# Nanobody design against a Dabb family protein

The target was a Dabb family protein from an Armatimonadota bacterium, and the sequence used may represent a single domain of it.

Target sequence: MIIHTVYFWMADTATESDRDQTVADCRELLTQVPTVRSLHAGTPADTPPRDVVDGSFGVGLTVIFDDVAGAAVYDTHPKHLEFIERNKHAWAKVVVYDVAA

Starting nanobody (VHH): QVQLQESGGGLVQAGGSLRLSCTYSGQGYVIDRGGWFRQAPGKERETVATIEIFSPSTQYADAVKGRFTISRDNAKDTVYLEMNSLKPEDTAVYYCASKEYGSTSPDPSNWGQGTQVTVSS

Backbone model:
């Protein structure tokens, strides 16, 4: 199993609507990739701040694949590229963590 | 395929400034890194500066640090090179290049045609 976790930091010029669009497009476009087993997207949770909690991101995304091959299909899939093209204007920084489980 | 279109080259006196622009386009194509490279007569092509499209990370050749600034505007699909305090040794053909998203190659995926920068003393 591959747990693909992504955090997006919004550009200084990005609006709340831009952030919400990134979340919506995660749910609408990325779920169309056939190798996606599950997907969860949202904004920083309203949990108590702690030194180890980095709440500075704007959008969080977690995608589950069966294996590396499924993640590779997702990476270059037309719906994934469409997601990037529609939203990249709003992002200052993107960080990816891939976990083998 | 992505197309890269360069602009902003020319002739400038030493100590002057130029701004190069590279606009990339292509249906269904995403880049994850942009860069500027240069080739002086009789020399190998060398990296000048690179910028990641999805992070603030930049890299510069030692010879240009403090004088050149690479930047990007993702809304315009454009990467810029601001060149200040230009020296005669900066004279070269400058190439825009990009690395396609998902590529594992260390080399750029696509190249512009090049633009001449000439710095006179």
């Amino acid at each position: 199993m591959i747990i693909h976790t992504v955090y997006f930091w919004m550009a200084d010029t990005a609006t709340e609507s831009d952030r919400d669009q990134t979340v919506a497009d995660c749910r609408e476009l990325l779920t169309q990739v056939p190798t996606v087993r599950s997907l969860h997207a949202g904004t920083p949770a309203d949990t108590p701040p702690r030194d180890v909690v980095d709440g500075s991101f704007g959008v969080g995304l977690t995608v589950i694949f069966d294996d590396v091959a499924g993640a590779a299909v997702y990476d270059t899939h037309p719906k994934h590229l469409e997601f990037i093209e529609r939203n990249k204007h709003a992002w200052a920084k993107v960080v990816v963590y891939d976990v083998a489980a | 395929q992505v197309q890269l279109q360069e602009s902003g080259g020319g002739l400038v006196q030493a100590g002057g400034s130029l701004r190069l622009s590279c606009t990339y386009s292509g249906q269904g194509y995403v880049i994850d890194r942009g860069g500027w490279f240069r080739q002086a007569p009789g020399k190998e092509r060398e990296t000048v500066a690179t910028i990641e499209i999805f992070s603030p990370s930049t890299q510069y050749a030692d010879a240009v640090k403090g004088r050149f600034t690479i930047s990007r505007d993702n809304a315009k699909d454009t990467v810029y090179l601001e060149m200040n305090s230009l020296k005669p040794e900066d004279t070269a053909v400058y190439y825009c290049a990009s690395k396609e998203y998902g590529s594992t190659s260390p080399d750029p995926s696509n190249w512009g045609q090049g633009t001449q920068v000439t710095v006179s003393s």

The site on the target combined helical residues (D75, T76, H80, L81, I84, E85, K88 and H89), the loop residue W91 and a stretch of strand (A92, K93 and V94). Numbering is sequential along each chain and follows no antibody scheme.

In the starting design, binder V30 (CDR1) and Y101 (CDR3) lay against the helical part, while F54 and P56 (CDR2) met the strand. From the framework, R72 hydrogen-bonded to the backbone of target A92, and D77 formed a salt bridge with target K88 while lying near the like-charged E85.

All structures and outcomes described here were computed from models of the interface, not measured. Each design was made from, and compared with, the best design so far, called the parent. Mutations always refer to the binder.

## 1. F54W/S55H

In CDR2, F54 packed against target I84, W91 and V94 and shared a backbone hydrogen bond with V94, while S55 only grazed target A92 and K93. The double mutation reduced predicted binding. No reliable pose emerged, so new contacts could not be assigned. Tryptophan may have been too bulky for the space, although the histidine could also have contributed.

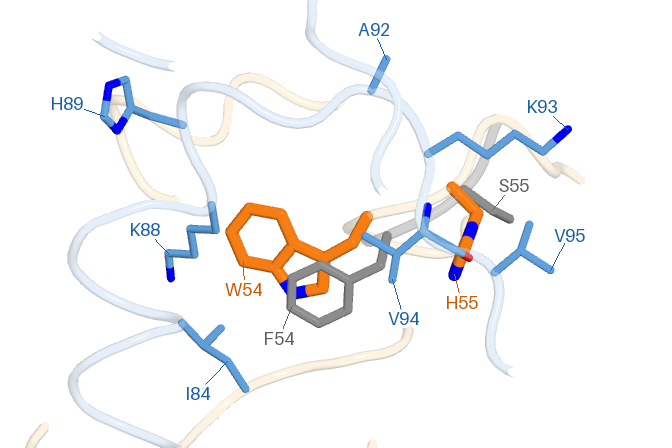
F54W/S55H laid onto the parent's pose, with old side chains in gray, new ones in orange and target residues, including I84, K93 and V94, in blue. These views use one predicted model apiece and draw its polar contacts as dashes; the description keeps to bonds found in a majority of the models.

## 2. F54W/S55D

Tryptophan again replaced F54 on the target's I84, W91 and V94 patch, this time with aspartate in place of the lightly engaged S55. The design was predicted to bind more weakly and could not be placed with confidence. A loss with two different neighbours cast suspicion on the shared tryptophan without isolating it.

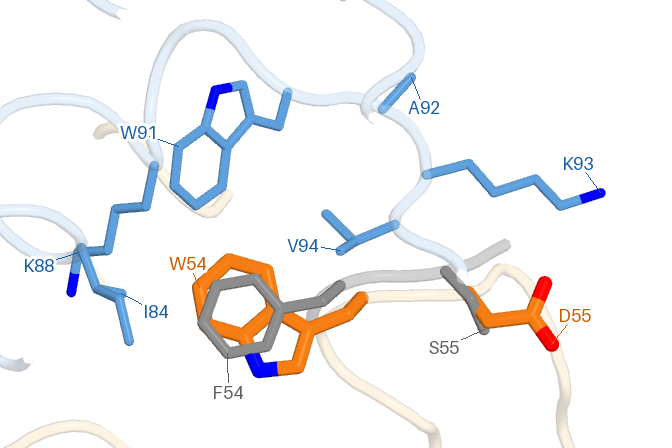
F54W/S55D with target I84, W91, K93 and V94.

## 3. Y29K/F54Q

Y29 in CDR1 had only brushed target E85, whereas F54 sat against the hydrophobic patch. Predicted binding fell, and the model gave no dependable pose. A polar glutamine was probably a poor substitute for the phenyl ring, and any attraction between the new lysine and target E85 appeared insufficient to compensate.

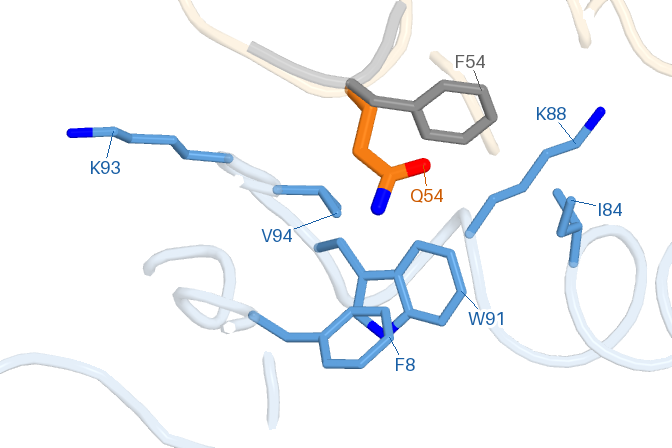
F54Q superimposed on the parent's pose, near target F8, I84, W91 and V94.

## 4. I31A/P108L

Neither I31 in CDR1 nor P108 in CDR3 made steady contact with the target. Predicted binding was essentially unchanged, and the parent was retained. The new side chains also stayed off the interface, which probably explained their tolerance. Binder V30 lost its packing against target L81 at no evident net cost.

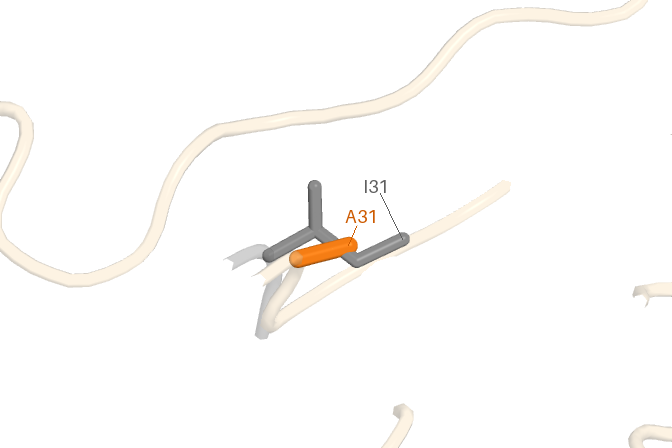
I31A, with no target residue close enough to be drawn.

## 5. F54Y/Y101H

Two aromatic residues were exchanged: F54 on the hydrophobic patch, and Y101, which hydrogen-bonded to target D75 and packed against D75, H80 and I84. The pair was predicted to bind more weakly, with no trustworthy pose. An added hydroxyl at position 54 may have been costly to bury, and the shorter histidine may have failed to reproduce the contacts of Y101.

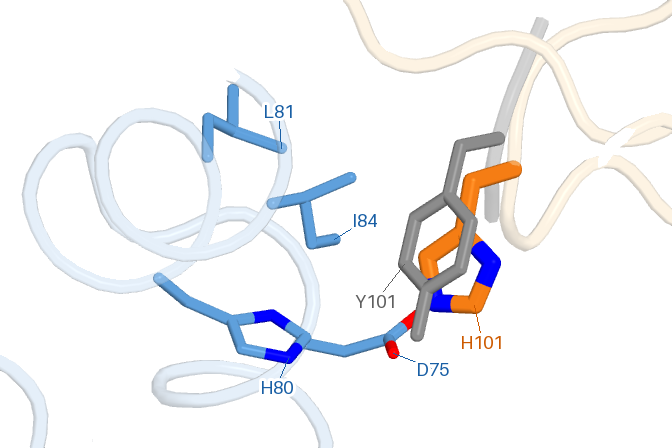
Y101H laid onto the parent's pose beside target D75, H80, L81 and I84.

## 6. P56F/Y101D

P56 had rested against target K93, and Y101 against target D75, H80 and I84. Predicted binding was reduced, and the complex could not be modelled reliably. Aspartate would remove the aromatic surface and bring a negative charge toward target D75, a plausible penalty that could not be separated from the added bulk at position 56.

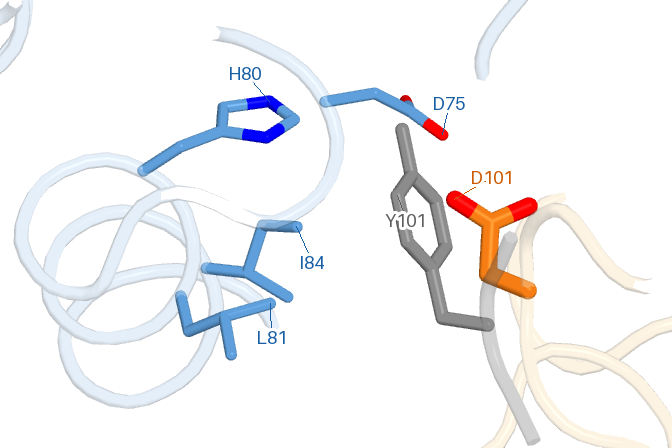
Y101D overlaid on the parent's pose, with target D75, H80, L81 and I84.

## 7. S55A/P56A

Alanine replaced both S55, which lightly touched target A92 and K93, and P56, which packed against K93. This design was predicted to bind more tightly and became the parent. A55 only skimmed target K93 and V94, and A56 skimmed A92, so direct contacts did not explain the gain. The alanines may have let CDR2 settle more comfortably beside the target strand.

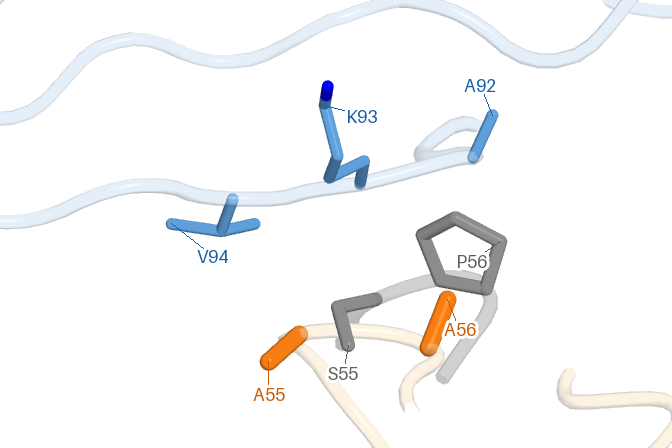
S55A/P56A beside target A92, K93 and V94.

## 8. V30W/Y101S

In the new parent, V30 packed against target I84, and Y101 kept its hydrogen bond to target D75 and its packing on the helical surface. Enlarging the first and shrinking the second reduced predicted binding. The pose was uncertain. Serine was probably too small to stand in for tyrosine, and tryptophan may have crowded the helix.

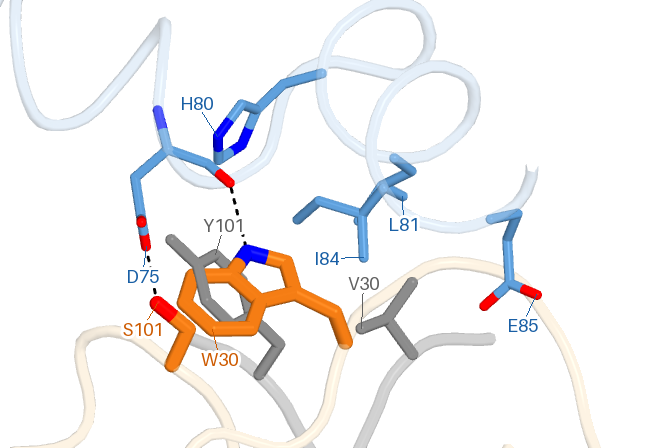
V30W/Y101S with target D75, H80, L81, I84 and E85.

## 9. V30E/Y101D

Acidic residues replaced V30 and Y101, both of which had leaned on target I84. The design was predicted to bind much more weakly, and no convincing pose was found. The mutations likely combined two penalties, removing nonpolar packing and placing negative charges near target D75 and E85.

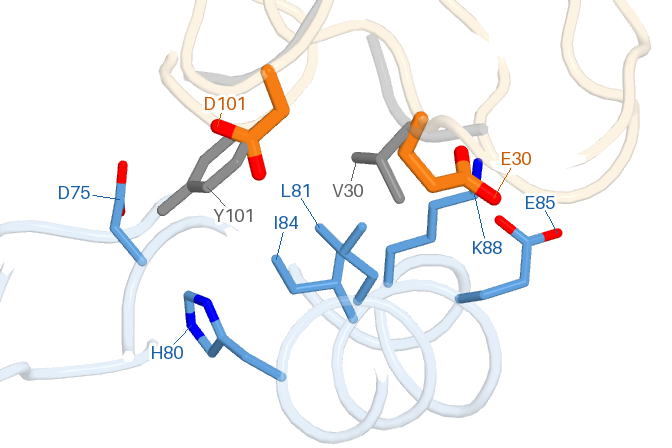
V30E/Y101D laid onto the parent's pose, near target D75, I84, E85 and K88.

## 10. A55T/Y101F

A55 had made glancing contact with target K93 and V94, while Y101 hydrogen-bonded to target D75. Predicted binding was reduced. T55 kept the same light contacts, and F101 packed against target D75, H80, L81 and I84, but the hydrogen bond was gone. Binder N74 also lost its packing against target K88. The missing hydroxyl was a likely cause, though the branched threonine could have shared the blame.

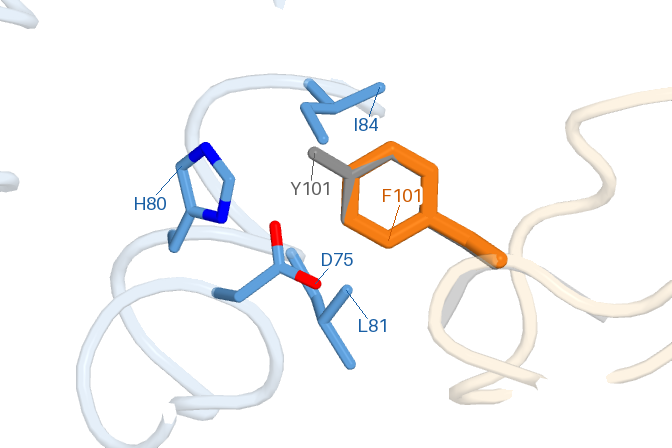
Y101F against target D75, H80, L81 and I84.

## 11. F54V/Y101F

This design removed the F54 ring from target I84, W91 and V94, along with the hydroxyl of Y101, the partner of target D75. Predicted binding dropped sharply, leaving no reliable pose. Y101F had been compatible with a defined pose in design 10, so the larger loss suggested that valine was too short to cover the hydrophobic patch.

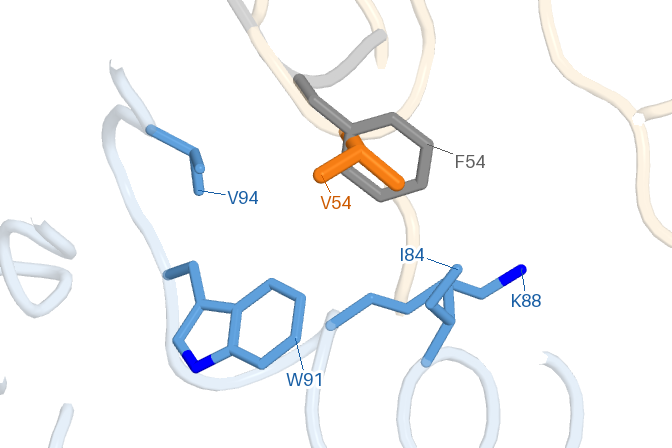
F54V with target I84, K88, W91 and V94.

## 12. V30W/G102N

V30 had packed against target I84, and G102 in CDR3 had just reached target D75 and T76. Much weaker binding was predicted, and the binder's placement was unresolved. As in design 8, tryptophan may have been too large for position 30. Replacing glycine could also have strained CDR3 next to Y101.

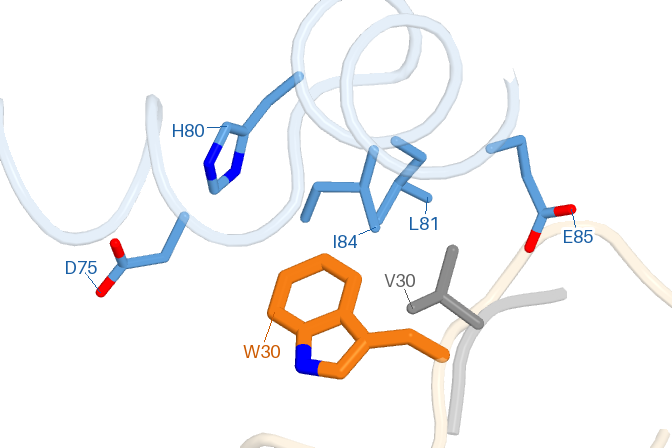
V30W near target H80, L81, I84 and E85.

## 13. Y29H/Y101S

Y29 lay at the rim, in faint contact with target E85, while Y101 engaged target D75, H80 and I84. The design was predicted to bind more weakly and had no dependable pose. Losing both the ring and the reach of Y101 seemed the likelier cause, although the two mutations were not tested separately.

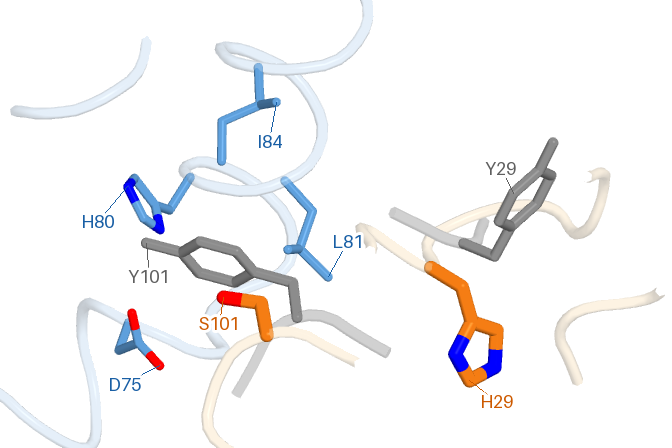
Y29H/Y101S with target D75, H80, L81 and I84.

## 14. V30I/I31A

In CDR1, V30 packed against target I84, and I31 had no lasting target contact. Predicted binding improved, and both mutations were carried forward. I30 reached target L81 as well as I84, A31 stayed off the interface, and binder N74 lost its packing against target K88. The extra carbon of isoleucine plausibly gave a better fit to the helix. I31A had brought no gain as part of design 4, which pointed toward V30I without proving it responsible.

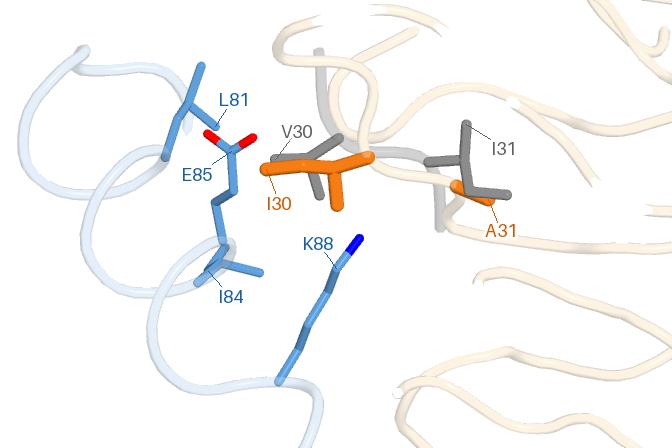
V30I/I31A beside target L81, I84, E85 and K88.

## 15. A55V/Y101K

A55 still grazed target K93 and V94, and Y101 now packed against target L81 as well as D75, H80 and I84, keeping its hydrogen bond. The mutations greatly reduced predicted binding, and no reliable pose remained. Lysine might in principle have paired with target D75, but a flexible charged chain probably could not replace the ring. Valine may also have hindered CDR2.

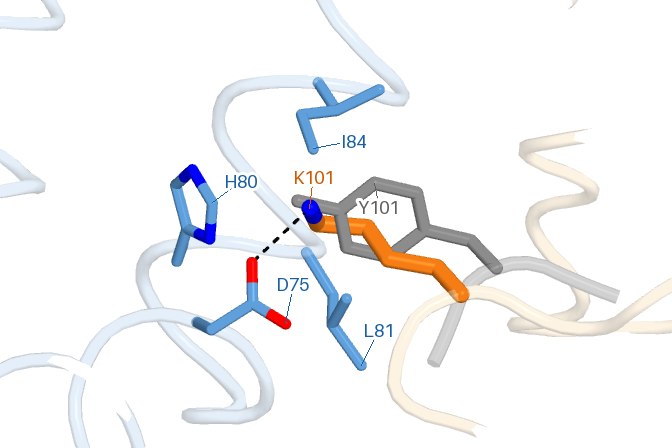
Y101K with target D75, H80, L81 and I84.

## 16. A55S/A56P

The two CDR2 alanines, which made only light contact with target A92, K93 and V94, were returned to their starting identities. The design was predicted to bind far more weakly. S55 again brushed target A92 and K93, and P56 regained its packing against K93. Restoring that contact did not help, which agreed with design 7 and suggested that loop conformation mattered more here.

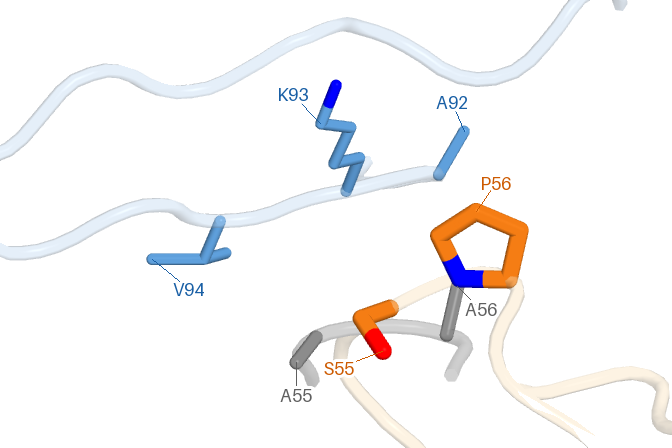
A55S/A56P beside target A92, K93 and V94.

## 17. T104R/P108L

T104 and P108, both in CDR3, had no persistent contact with the target. Tighter binding was predicted, and this design became the parent. Neither R104 nor L108 gained a steady contact, so the interface offered no direct explanation. A change in CDR3 conformation, or long-range attraction between arginine and the target's acidic residues, was possible.

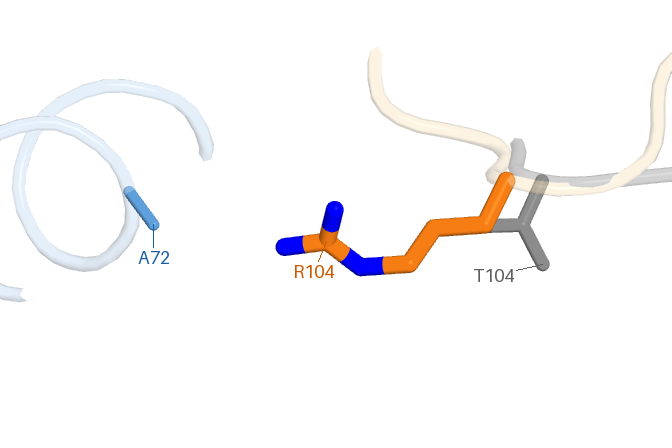
T104R with target A72.

## 18. I30L/F54Y

I30 had packed against target L81 and I84, and F54 against target I84, W91 and V94. Although both mutations were conservative, predicted binding was greatly reduced, with no credible pose. As in design 5, the tyrosine hydroxyl may have been unsuited to the nonpolar patch, and the different branching of leucine may have fitted the helix less well.

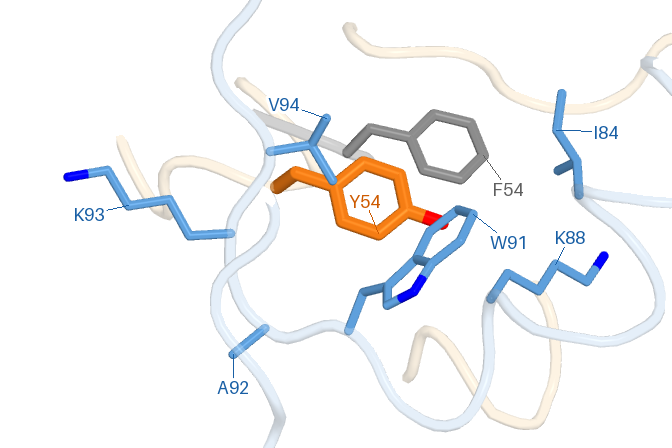
F54Y near target I84, K88, W91 and V94.

## 19. D107E/L108P

Neither D107 nor L108 in CDR3 touched the target consistently. Predicted binding stayed about the same, so the parent was kept. E107 and P108 likewise made no steady contact. Together with design 4, this suggested that position 108 mattered little and that T104R was the likelier source of the gain in design 17, though it was never tested alone.

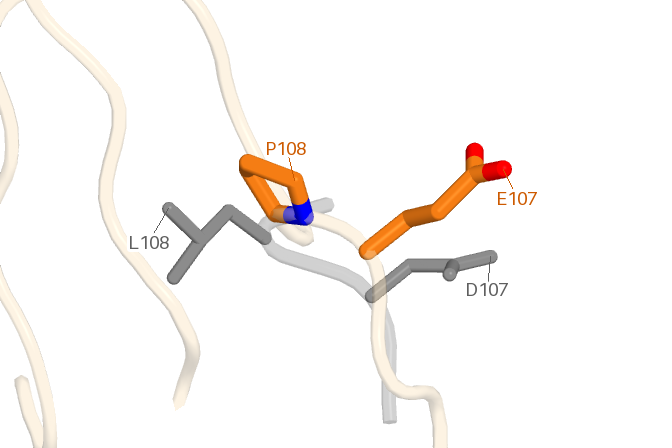
D107E/L108P, with no target residue near enough to be shown.

## The final design

Design 17 was the best overall. It carried V30I/I31A/S55A/P56A/T104R/P108L, had a confidently modelled interface and was predicted to bind much more tightly than the starting nanobody.

Final sequence: QVQLQESGGGLVQAGGSLRLSCTYSGQGYIADRGGWFRQAPGKERETVATIEIFAASTQYADAVKGRFTISRDNAKDTVYLEMNSLKPEDTAVYYCASKEYGSRSPDLSNWGQGTQVTVSS

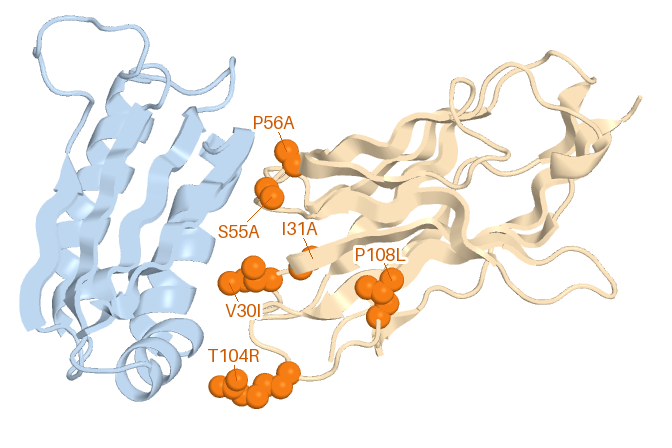
The whole final complex, with the target in pale blue, the binder in pale orange and side chains that differ from the start as orange spheres.

## What this target wants from a binder

The predictions favored three binder side chains gathered around target I84. At position 54, phenylalanine covered target I84, W91 and V94 while its backbone bonded to V94. At position 101, tyrosine supplied both a ring for target H80, L81 and I84 and a hydrogen bond to D75. At position 30, a medium-sized, beta-branched hydrophobic residue suited the helix, with isoleucine in the best design. The framework, which was never mutated, completed the interface: binder R72 bonded to the backbone of target A92, binder A75 packed against target H89, and binder D77 paired with target K88.

Around this core, the models preferred two alanines to serine and proline at binder positions 55 and 56. Arginine at 104 accompanied a predicted gain without a steady contact, and positions 31, 107 and 108 appeared tolerant.

Every design that altered binder F54 or Y101 was predicted to bind more weakly, even with another aromatic residue, as was every design with tryptophan, glutamate or leucine at position 30. Because mutations came in pairs, individual preferences remained inferences. Overall, the predictions favored keeping both aromatic anchors, avoiding acidic residues opposite target D75 and E85, and making modest changes in the surrounding loops.